Redesigning a minibinder against ribonuclease VapC

An arginine projects from a helix of the target, ribonuclease VapC from Chloroflexota, toward both a strand and a helix of a 94-residue minibinder. Around it lie acidic side chains, hydrophobic patches and a strand edge. All structures and outcomes here are a computational model's predictions, not laboratory measurements.

Target: MRYLLDTNICIYCINRRYPQLFDRVLLEHREFGVSISAISKAEMYAGSHRRRVPARYRQEQDEFLSYFPSLPFDDAAADIYGQIHARLRDRGQLMGVADMQIAAIAMANDLTVVTHDLRGFTRLSDLPIEDWTVA

Starting binder: MKKKLLPFEKEDENQIQFILAVIDKDGKIILLSPIQQNFDPDSPKIKKKKKKFKRNFERKKKYLEKKLGAEIVNDDEEFDKYMAEIKKAVKELQ

Co-folded model of the target and the binder:
Amino acid sequence: MRYLLDTNICIYCINRRYPQLFDRVLLEHREFGVSISAISKAEMYAGSHRRRVPARYRQEQDEFLSYFPSLPFDDAAADIYGQIHARLRDRGQLMGVADMQIAAIAMANDLTVVTHDLRGFTRLSDLPIEDWTVA
Amino acid sequence: MKKKLLPFEKEDENQIQFILAVIDKDGKIILLSPIQQNFDPDSPKIKKKKKKFKRNFERKKKYLEKKLGAEIVNDDEEFDKYMAEIKKAVKELQ
Repeated sequence: MRYLLDTNICIYCINRRYPQLFDRVLLEHREFGVSISAISKAEMYAGSHRRRVPARYRQEQDEFLSYFPSLPFDDAAADIYGQIHARLRDRGQLMGVADMQIAAIAMANDLTVVTHDLRGFTRLSDLPIEDWTVA
Repeated sequence: MKKKLLPFEKEDENQIQFILAVIDKDGKIILLSPIQQNFDPDSPKIKKKKKKFKRNFERKKKYLEKKLGAEIVNDDEEFDKYMAEIKKAVKELQ
């Protein structure tokens, strides 16, 4: 079993928002395997290329990203994204585009999404979800 | 005293929820993992998917028991002692 971090979990590790989160991520990576999506990397790079972001923050981000394999938003994920989008649209429950893409990558790779937004991702069937931000 | 591992399971028609909590000797929660999956009730594979999800939880429970040197709490009275605090911590995350 392998994990895919959502974007906010990555940010929380870098910002030390939850003191033990990064240690938990490393523990889980060693035993089960943790990945990051290209979608999350794109969001993080967009944030770090804003004006007045210190070079130290970019260095810490690059170091964090180097620990984990990156998964693409490929054709298999794109097809699953289409299925997610159609189902959520019919229910009036659309998620943000990046979150639907992350979910699609996880489903294409049989992964569990690690997130603090349990309510967001639980709109989807057949996607296991975990929250590691406590303790 | 040993650390305590508290597994919680709730299964509804289309959802399985687990909580894994590890509590140190002083009663402090040192790990808390809400874990859940929703299932499509019309899926012909729903039984297989539920079985896989439960198996993955058992594997993770066994790993944490071994890695952290924790003892699984089987006593209902001891389990209930911690459950209110765990549920509070989970709700504050959501």

Mutations always refer to the binder. Each variant is made from and compared with the parent, the best design so far.

1. Q: What does p.Phe39Ile/p.Leu93Phe do? A: It ranks far lower. In the parent, loop residue Phe39 only grazes the target, while Leu93 in helix 2 rests against target His116 and Val134. A ring might crowd that spot, but the variant has no reliable binding mode to inspect.

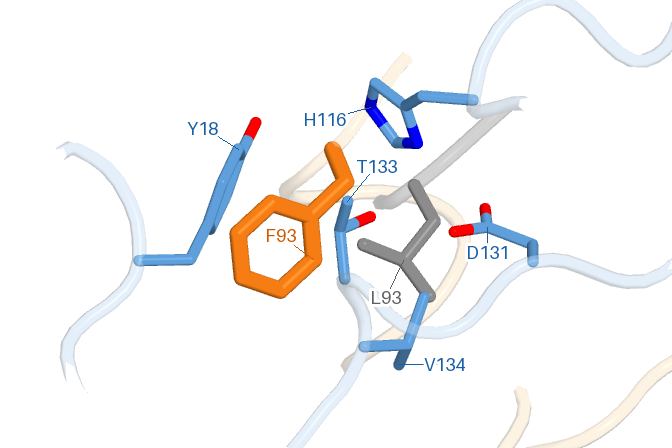
p.Leu93Phe near target His116 and Val134, with the old side chain gray, the new one orange and target residues blue. Each close-up shows one of several predicted models, with close polar atoms joined by dashes; the description keeps to bonds found in a majority of the models.

2. Q: How does p.Ser33Gly/p.Pro34Asn/p.Gln37Lys in strand 3 fare? A: The predicted effect is strongly negative, leaving placement uncertain. The parent's Ser33 hydrogen-bonds to target Arg24, Pro34 pairs backbones with target Asp131, and Gln37 lies along target residues 126–128. Adding glycine and removing proline may loosen this strand.

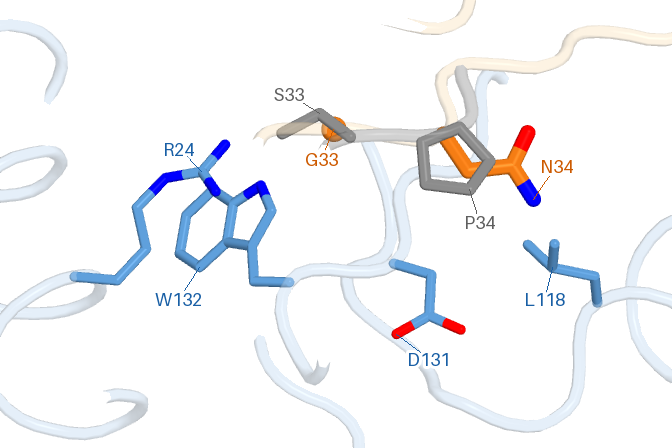
p.Ser33Gly/p.Pro34Asn overlaid on the parent's pose, near target Arg24, Leu118 and Asp131.

3. Q: What follows from p.Ile35His/p.Lys60Arg/p.Gln94Val? A: It ranks much lower and cannot be placed confidently. The parent's Ile35 touches target Glu130, and Lys60 in helix 1 forms salt bridges with target Glu28 and Glu130; terminal Gln94 has no steady partner. Arginine keeps the charge but may fit less well.

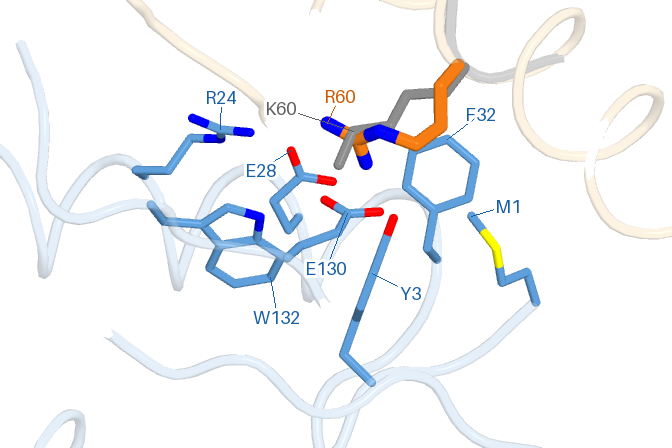
p.Lys60Arg overlaid on the parent's pose, near target Tyr3, Glu28 and Glu130.

4. Q: And p.Ile29Met/p.Ile30Leu/p.Lys60Tyr? A: It is predicted to destabilize the complex greatly, with no dependable arrangement. Both isoleucines, at the start of strand 3, merely skim the target. Tyrosine cannot replace Lys60's salt bridges, making that mutation the likelier cause.

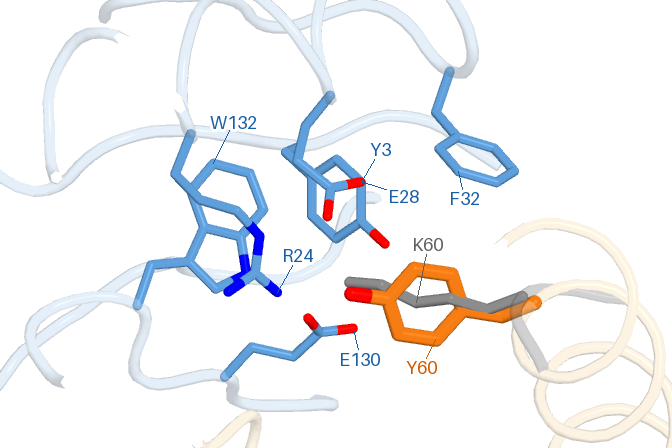
p.Lys60Tyr overlaid on the parent's pose, near target Glu28, Phe32 and Glu130.

5. Q: How does p.Leu32Val/p.Tyr63Phe compare? A: It ranks higher and becomes the parent. Binder Val32 keeps contact with target Val134 and adds Ala135. In helix 1, Phe63 retains target Glu31 and Phe32 and adds Leu27. Valine's preference for strands and the ring's reduced polarity could both help.

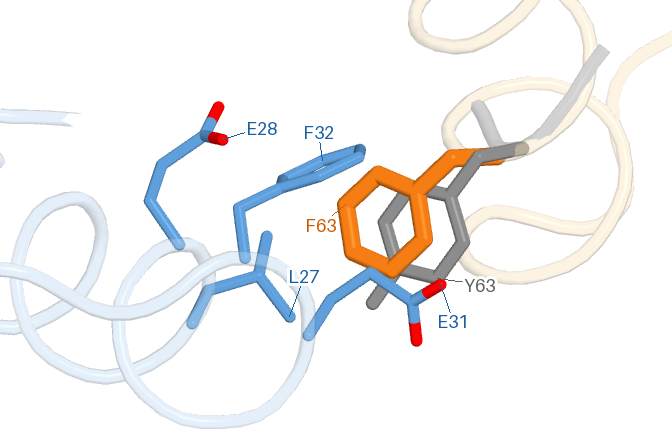
p.Tyr63Phe beside target Leu27, Glu31 and Phe32.

6. Q: What does p.Lys49Pro/p.Phe53Trp in helix 1 do? A: It ranks far lower, without a trustworthy pose. The parent's Lys49 forms a salt bridge with target Asp126, and Phe53 covers target Pro128. Proline removes the charge and may distort the helix, while tryptophan may be too bulky.

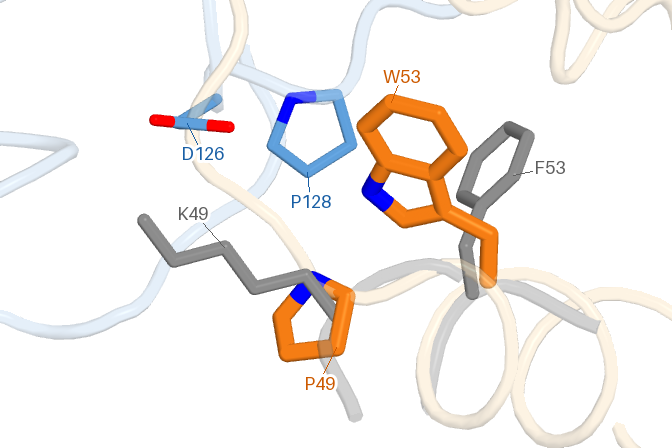
p.Lys49Pro/p.Phe53Trp overlaid on the parent's pose, near target Asp126 and Pro128.

7. Q: What about p.Leu31Trp/p.Asn38Asp/p.Asn56Ser? A: The predicted effect is negative. In strand 3, Trp31 extends beyond target Arg24 to Leu27 and Glu28; in helix 1, Ser56 gains a backbone hydrogen bond with target Arg2. However, Asp38 loses asparagine's hydrogen bond to the target's Thr122 backbone and brings negative charge near its Asp126, perhaps outweighing those gains.

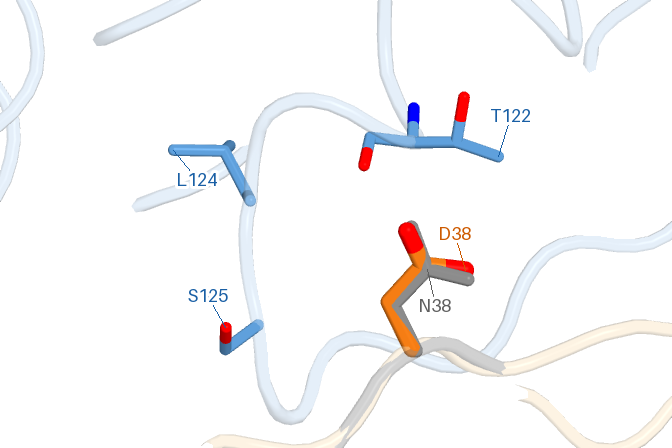
p.Asn38Asp beside target Thr122, Leu124 and Ser125.

8. Q: Where does p.Phe39Ile/p.Phe53Trp/p.Phe63Leu rank? A: Far lower, with its placement unresolved. Leucine may cover target Leu27, Glu31 and Phe32 less well than a ring does. Both other mutations already appear in low-ranking variants, so the cause remains open.

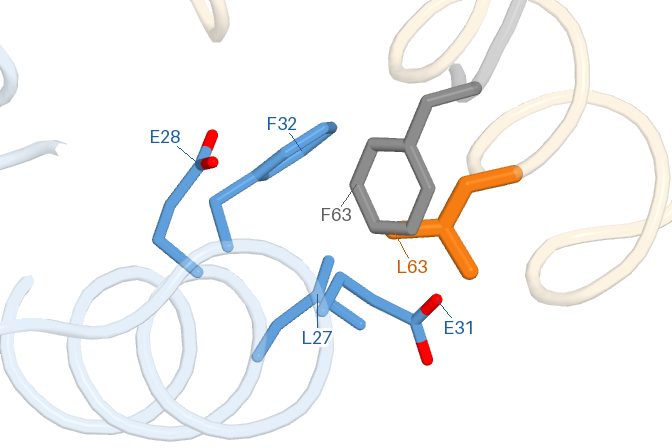
p.Phe63Leu beside target Leu27, Glu31 and Phe32.

9. Q: What follows from p.Leu31Gln/p.Ser33Thr/p.Asn56Asp? A: It is predicted to stabilize the complex, and all three carry forward. Binder Gln31 eases away from target Arg24, while Thr33 preserves the hydrogen bond to it. Binder Asp56 meets target Met1, and Arg59 no longer sits near target Arg2. Reduced repulsion and threonine's strand preference are plausible contributors.

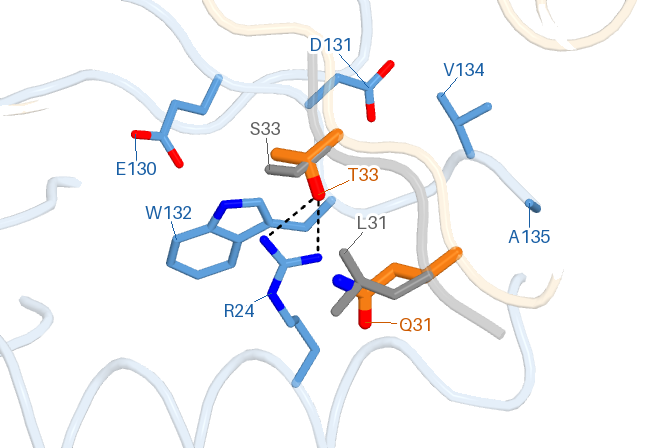
p.Leu31Gln/p.Ser33Thr near target Arg24, Glu130 and Val134.

10. Q: How does p.Asn38Lys/p.Glu92Gln fare? A: The predicted effect is roughly neutral, so the parent stays. Binder Lys38 keeps backbone pairing with target Asp126 but loses the bond to Thr122 and approaches the target's positive Arg91. New packing, of Lys38 on target Ser125 and Phe63 on target Glu28, may compensate. Position 92 in helix 2 remains unengaged.

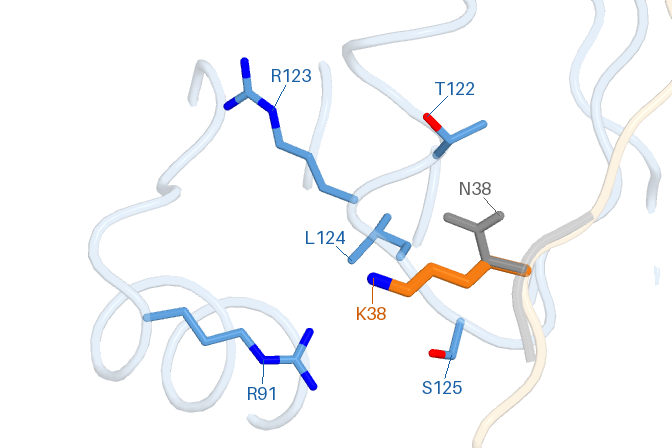
p.Asn38Lys near target Arg91, Thr122 and Ser125.

11. Q: What does p.Val32Tyr/p.Ile35Val in strand 3 do? A: It ranks much lower. Binder Tyr32 retains packing and a backbone hydrogen bond with target Val134 but loses Ala135, while Val35 still touches target Glu130. These small contact changes do not explain so large a drop.

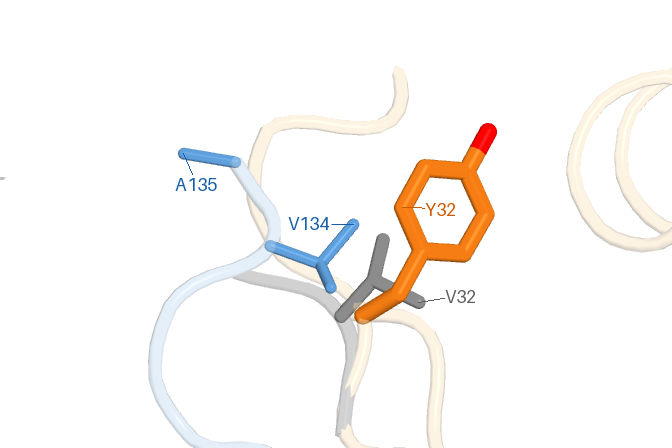
p.Val32Tyr beside target Val134 and Ala135.

12. Q: And p.Phe39Tyr/p.Val90Ala/p.Glu92Gln? A: The predicted effect is strongly negative, and no credible pose emerges. The parent's Phe39 brushes target Ser125 and Asp126, Val90 in helix 2 brushes target Val134, and Glu92 has no lasting contact. These contacts explain little; the binder's own packing may suffer.

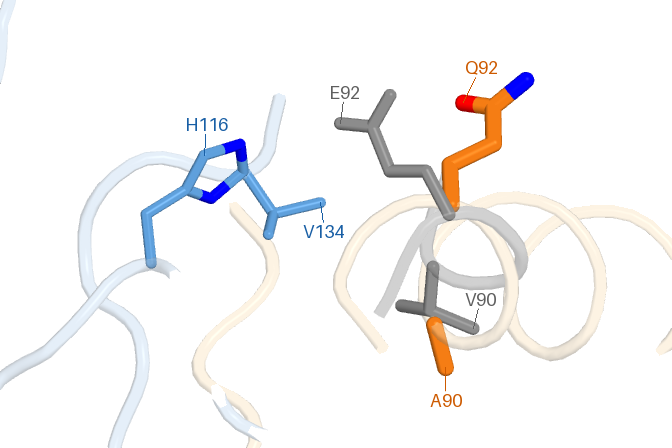
p.Val90Ala/p.Glu92Gln overlaid on the parent's pose, near target His116 and Val134.

13. Q: How does p.Asp40Glu/p.Lys52Phe compare? A: It ranks lower. Loop residue Glu40 keeps the salt bridge to target Arg87, adds one to Arg91 and hydrogen-bonds to Ser125. In helix 1, Phe52 loses lysine's faint contact with target Asp110. Losing that positive charge may matter, but the contacts alone do not explain the decline.

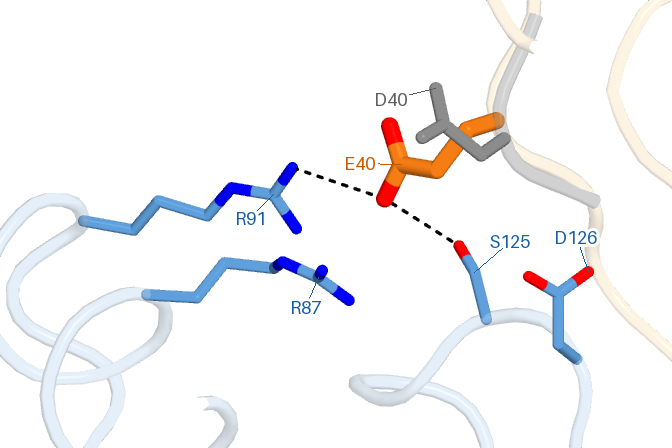
p.Asp40Glu near target Arg87, Arg91 and Ser125.

14. Q: What about p.Gln36Asn/p.Phe53Lys/p.Phe63Leu? A: It is predicted to destabilize the complex severely, leaving no reliable placement. In the parent's strand 3, Gln36 touches target Thr122 and pairs backbones with Ile129. Shortening it while removing the rings over target Pro128 and Phe32 probably sacrifices packing.

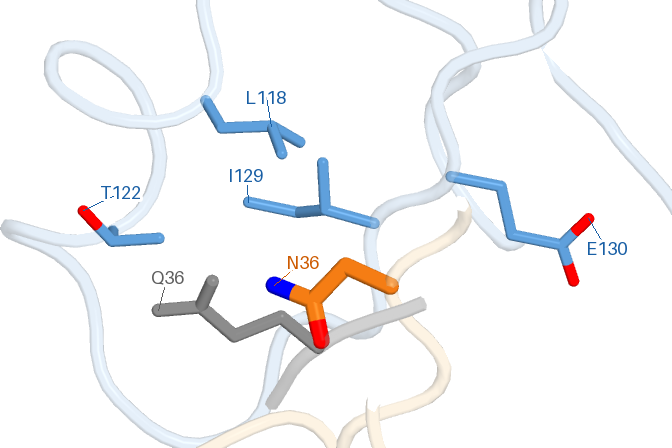
p.Gln36Asn overlaid on the parent's pose, near target Thr122 and Ile129.

15. Q: Where does p.Val32Asp/p.Arg59Tyr rank? A: Far lower, with an uncertain binding mode. Charged aspartate seems ill suited to valine's place against target Val134 and Ala135. Replacing Arg59 in helix 1 may also disturb packing on target Phe32.

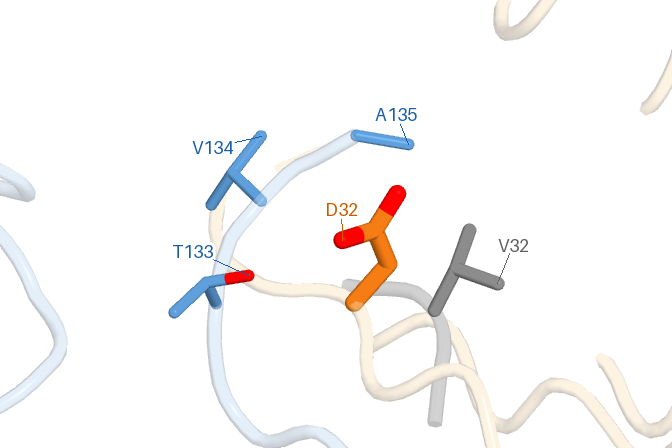
p.Val32Asp beside target Val134 and Ala135.

16. Q: What does p.Leu68Tyr/p.Val90Ile/p.Leu93Ser do? A: The predicted effect is positive, making this the parent. Binder Ser93 trades packing on target His116 and Leu118 for a backbone hydrogen bond with His116 and contact with Val134. Binder Ile90 still only grazes the target, and Tyr68 in helix 1 stays clear. Strand 3 gains packing on target Arg24 and Glu130 but loses its backbone bond to Val134, so the benefit may reflect a broader resettling.

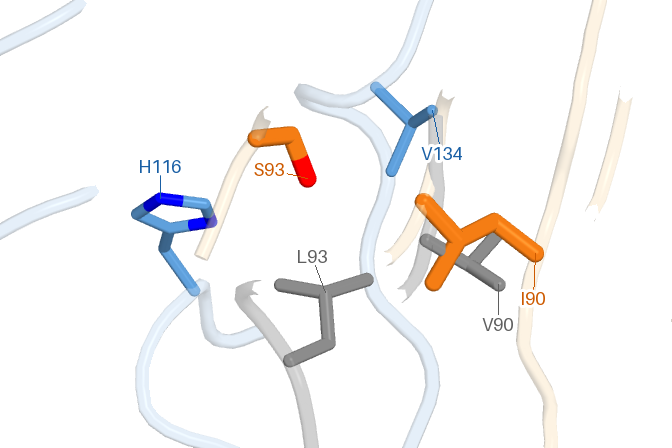
p.Val90Ile/p.Leu93Ser near target His116 and Val134, with the old binder overlaid on the new pose.

17. Q: How does p.Gln15Leu/p.Ile30Thr/p.Pro34Thr fare? A: It ranks lower. Leu15 in strand 2 and Thr30 scarcely reach the target. Binder Thr34 keeps backbone pairing with target Asp131 but packs against Leu118 instead of Asp131 and Val134. Despite new hydrogen bonds nearby, binder Thr33 loses packing on target Arg24 and Glu130, suggesting that proline helps seat the strand.

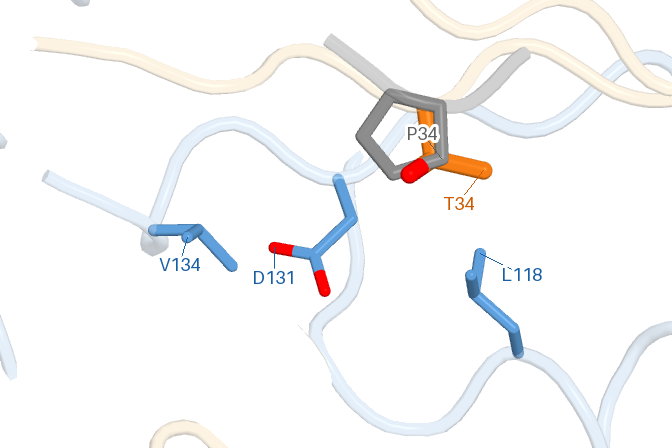
p.Pro34Thr near target Leu118, Asp131 and Val134.

18. Q: And p.Asp26Lys/p.Ile30Thr/p.Pro34Thr? A: The predicted effect is again negative. Loop position 26 has no steady target contact either way. Binder Thr34 makes the same switch, and both Gln31 and Thr33 lose packing on target Arg24. The repetition implicates the shared threonines without separating them.

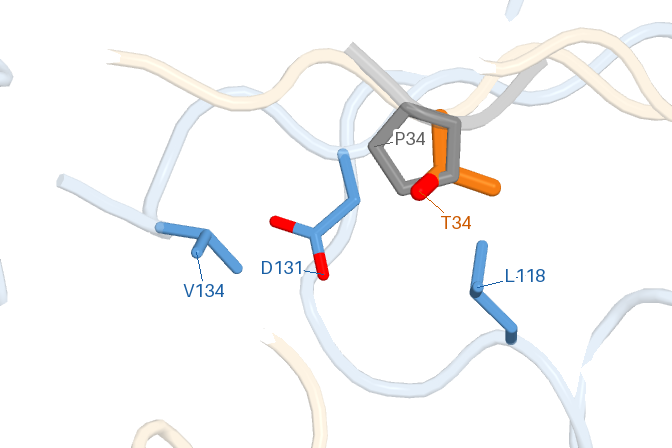
p.Pro34Thr in this variant, beside target Leu118, Asp131 and Val134.

The best design is variant 16, which ranks far above the start and has a confidently predicted interface. It carries p.Leu31Gln/p.Leu32Val/p.Ser33Thr/p.Asn56Asp/p.Tyr63Phe/p.Leu68Tyr/p.Val90Ile/p.Leu93Ser.

Final binder: MKKKLLPFEKEDENQIQFILAVIDKDGKIIQVTPIQQNFDPDSPKIKKKKKKFKRDFERKKKFLEKKYGAEIVNDDEEFDKYMAEIKKAIKESQ

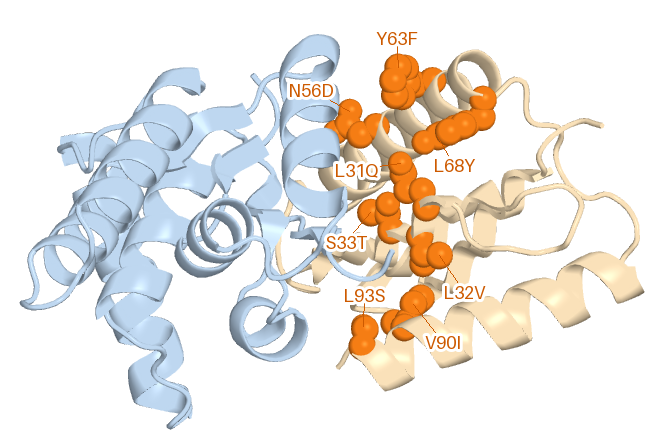
The final complex, with the target pale blue, the binder pale orange and side chains that differ from the start as orange spheres.

What does this target want? No mutation is tried alone, so individual preferences are inferences. The predictions favor a binder strand whose Pro34, Gln36 and Asn38 pair backbones with target Asp131, Ile129 and Asp126. They also favor compact, hydrophobic valine at binder position 32 against target Val134 and Ala135, and a small hydroxyl side chain at 33 for target Arg24.

In the binder's helices, the favored design sets Phe53 on target Pro128, Phe63 on target Phe32, and small Ser93 beside target His116. Lysines meet the acids: binder Lys49 pairs with target Asp126, Lys52 with target Asp110, and Lys60 with target Glu28 and Glu130.

The predictions disfavor variants that put tyrosine or aspartate at binder position 32, put leucine at 63 or proline at 49, or replace Pro34, Phe39, Phe53 or Lys60. Extra contacts alone do not ensure a higher rank.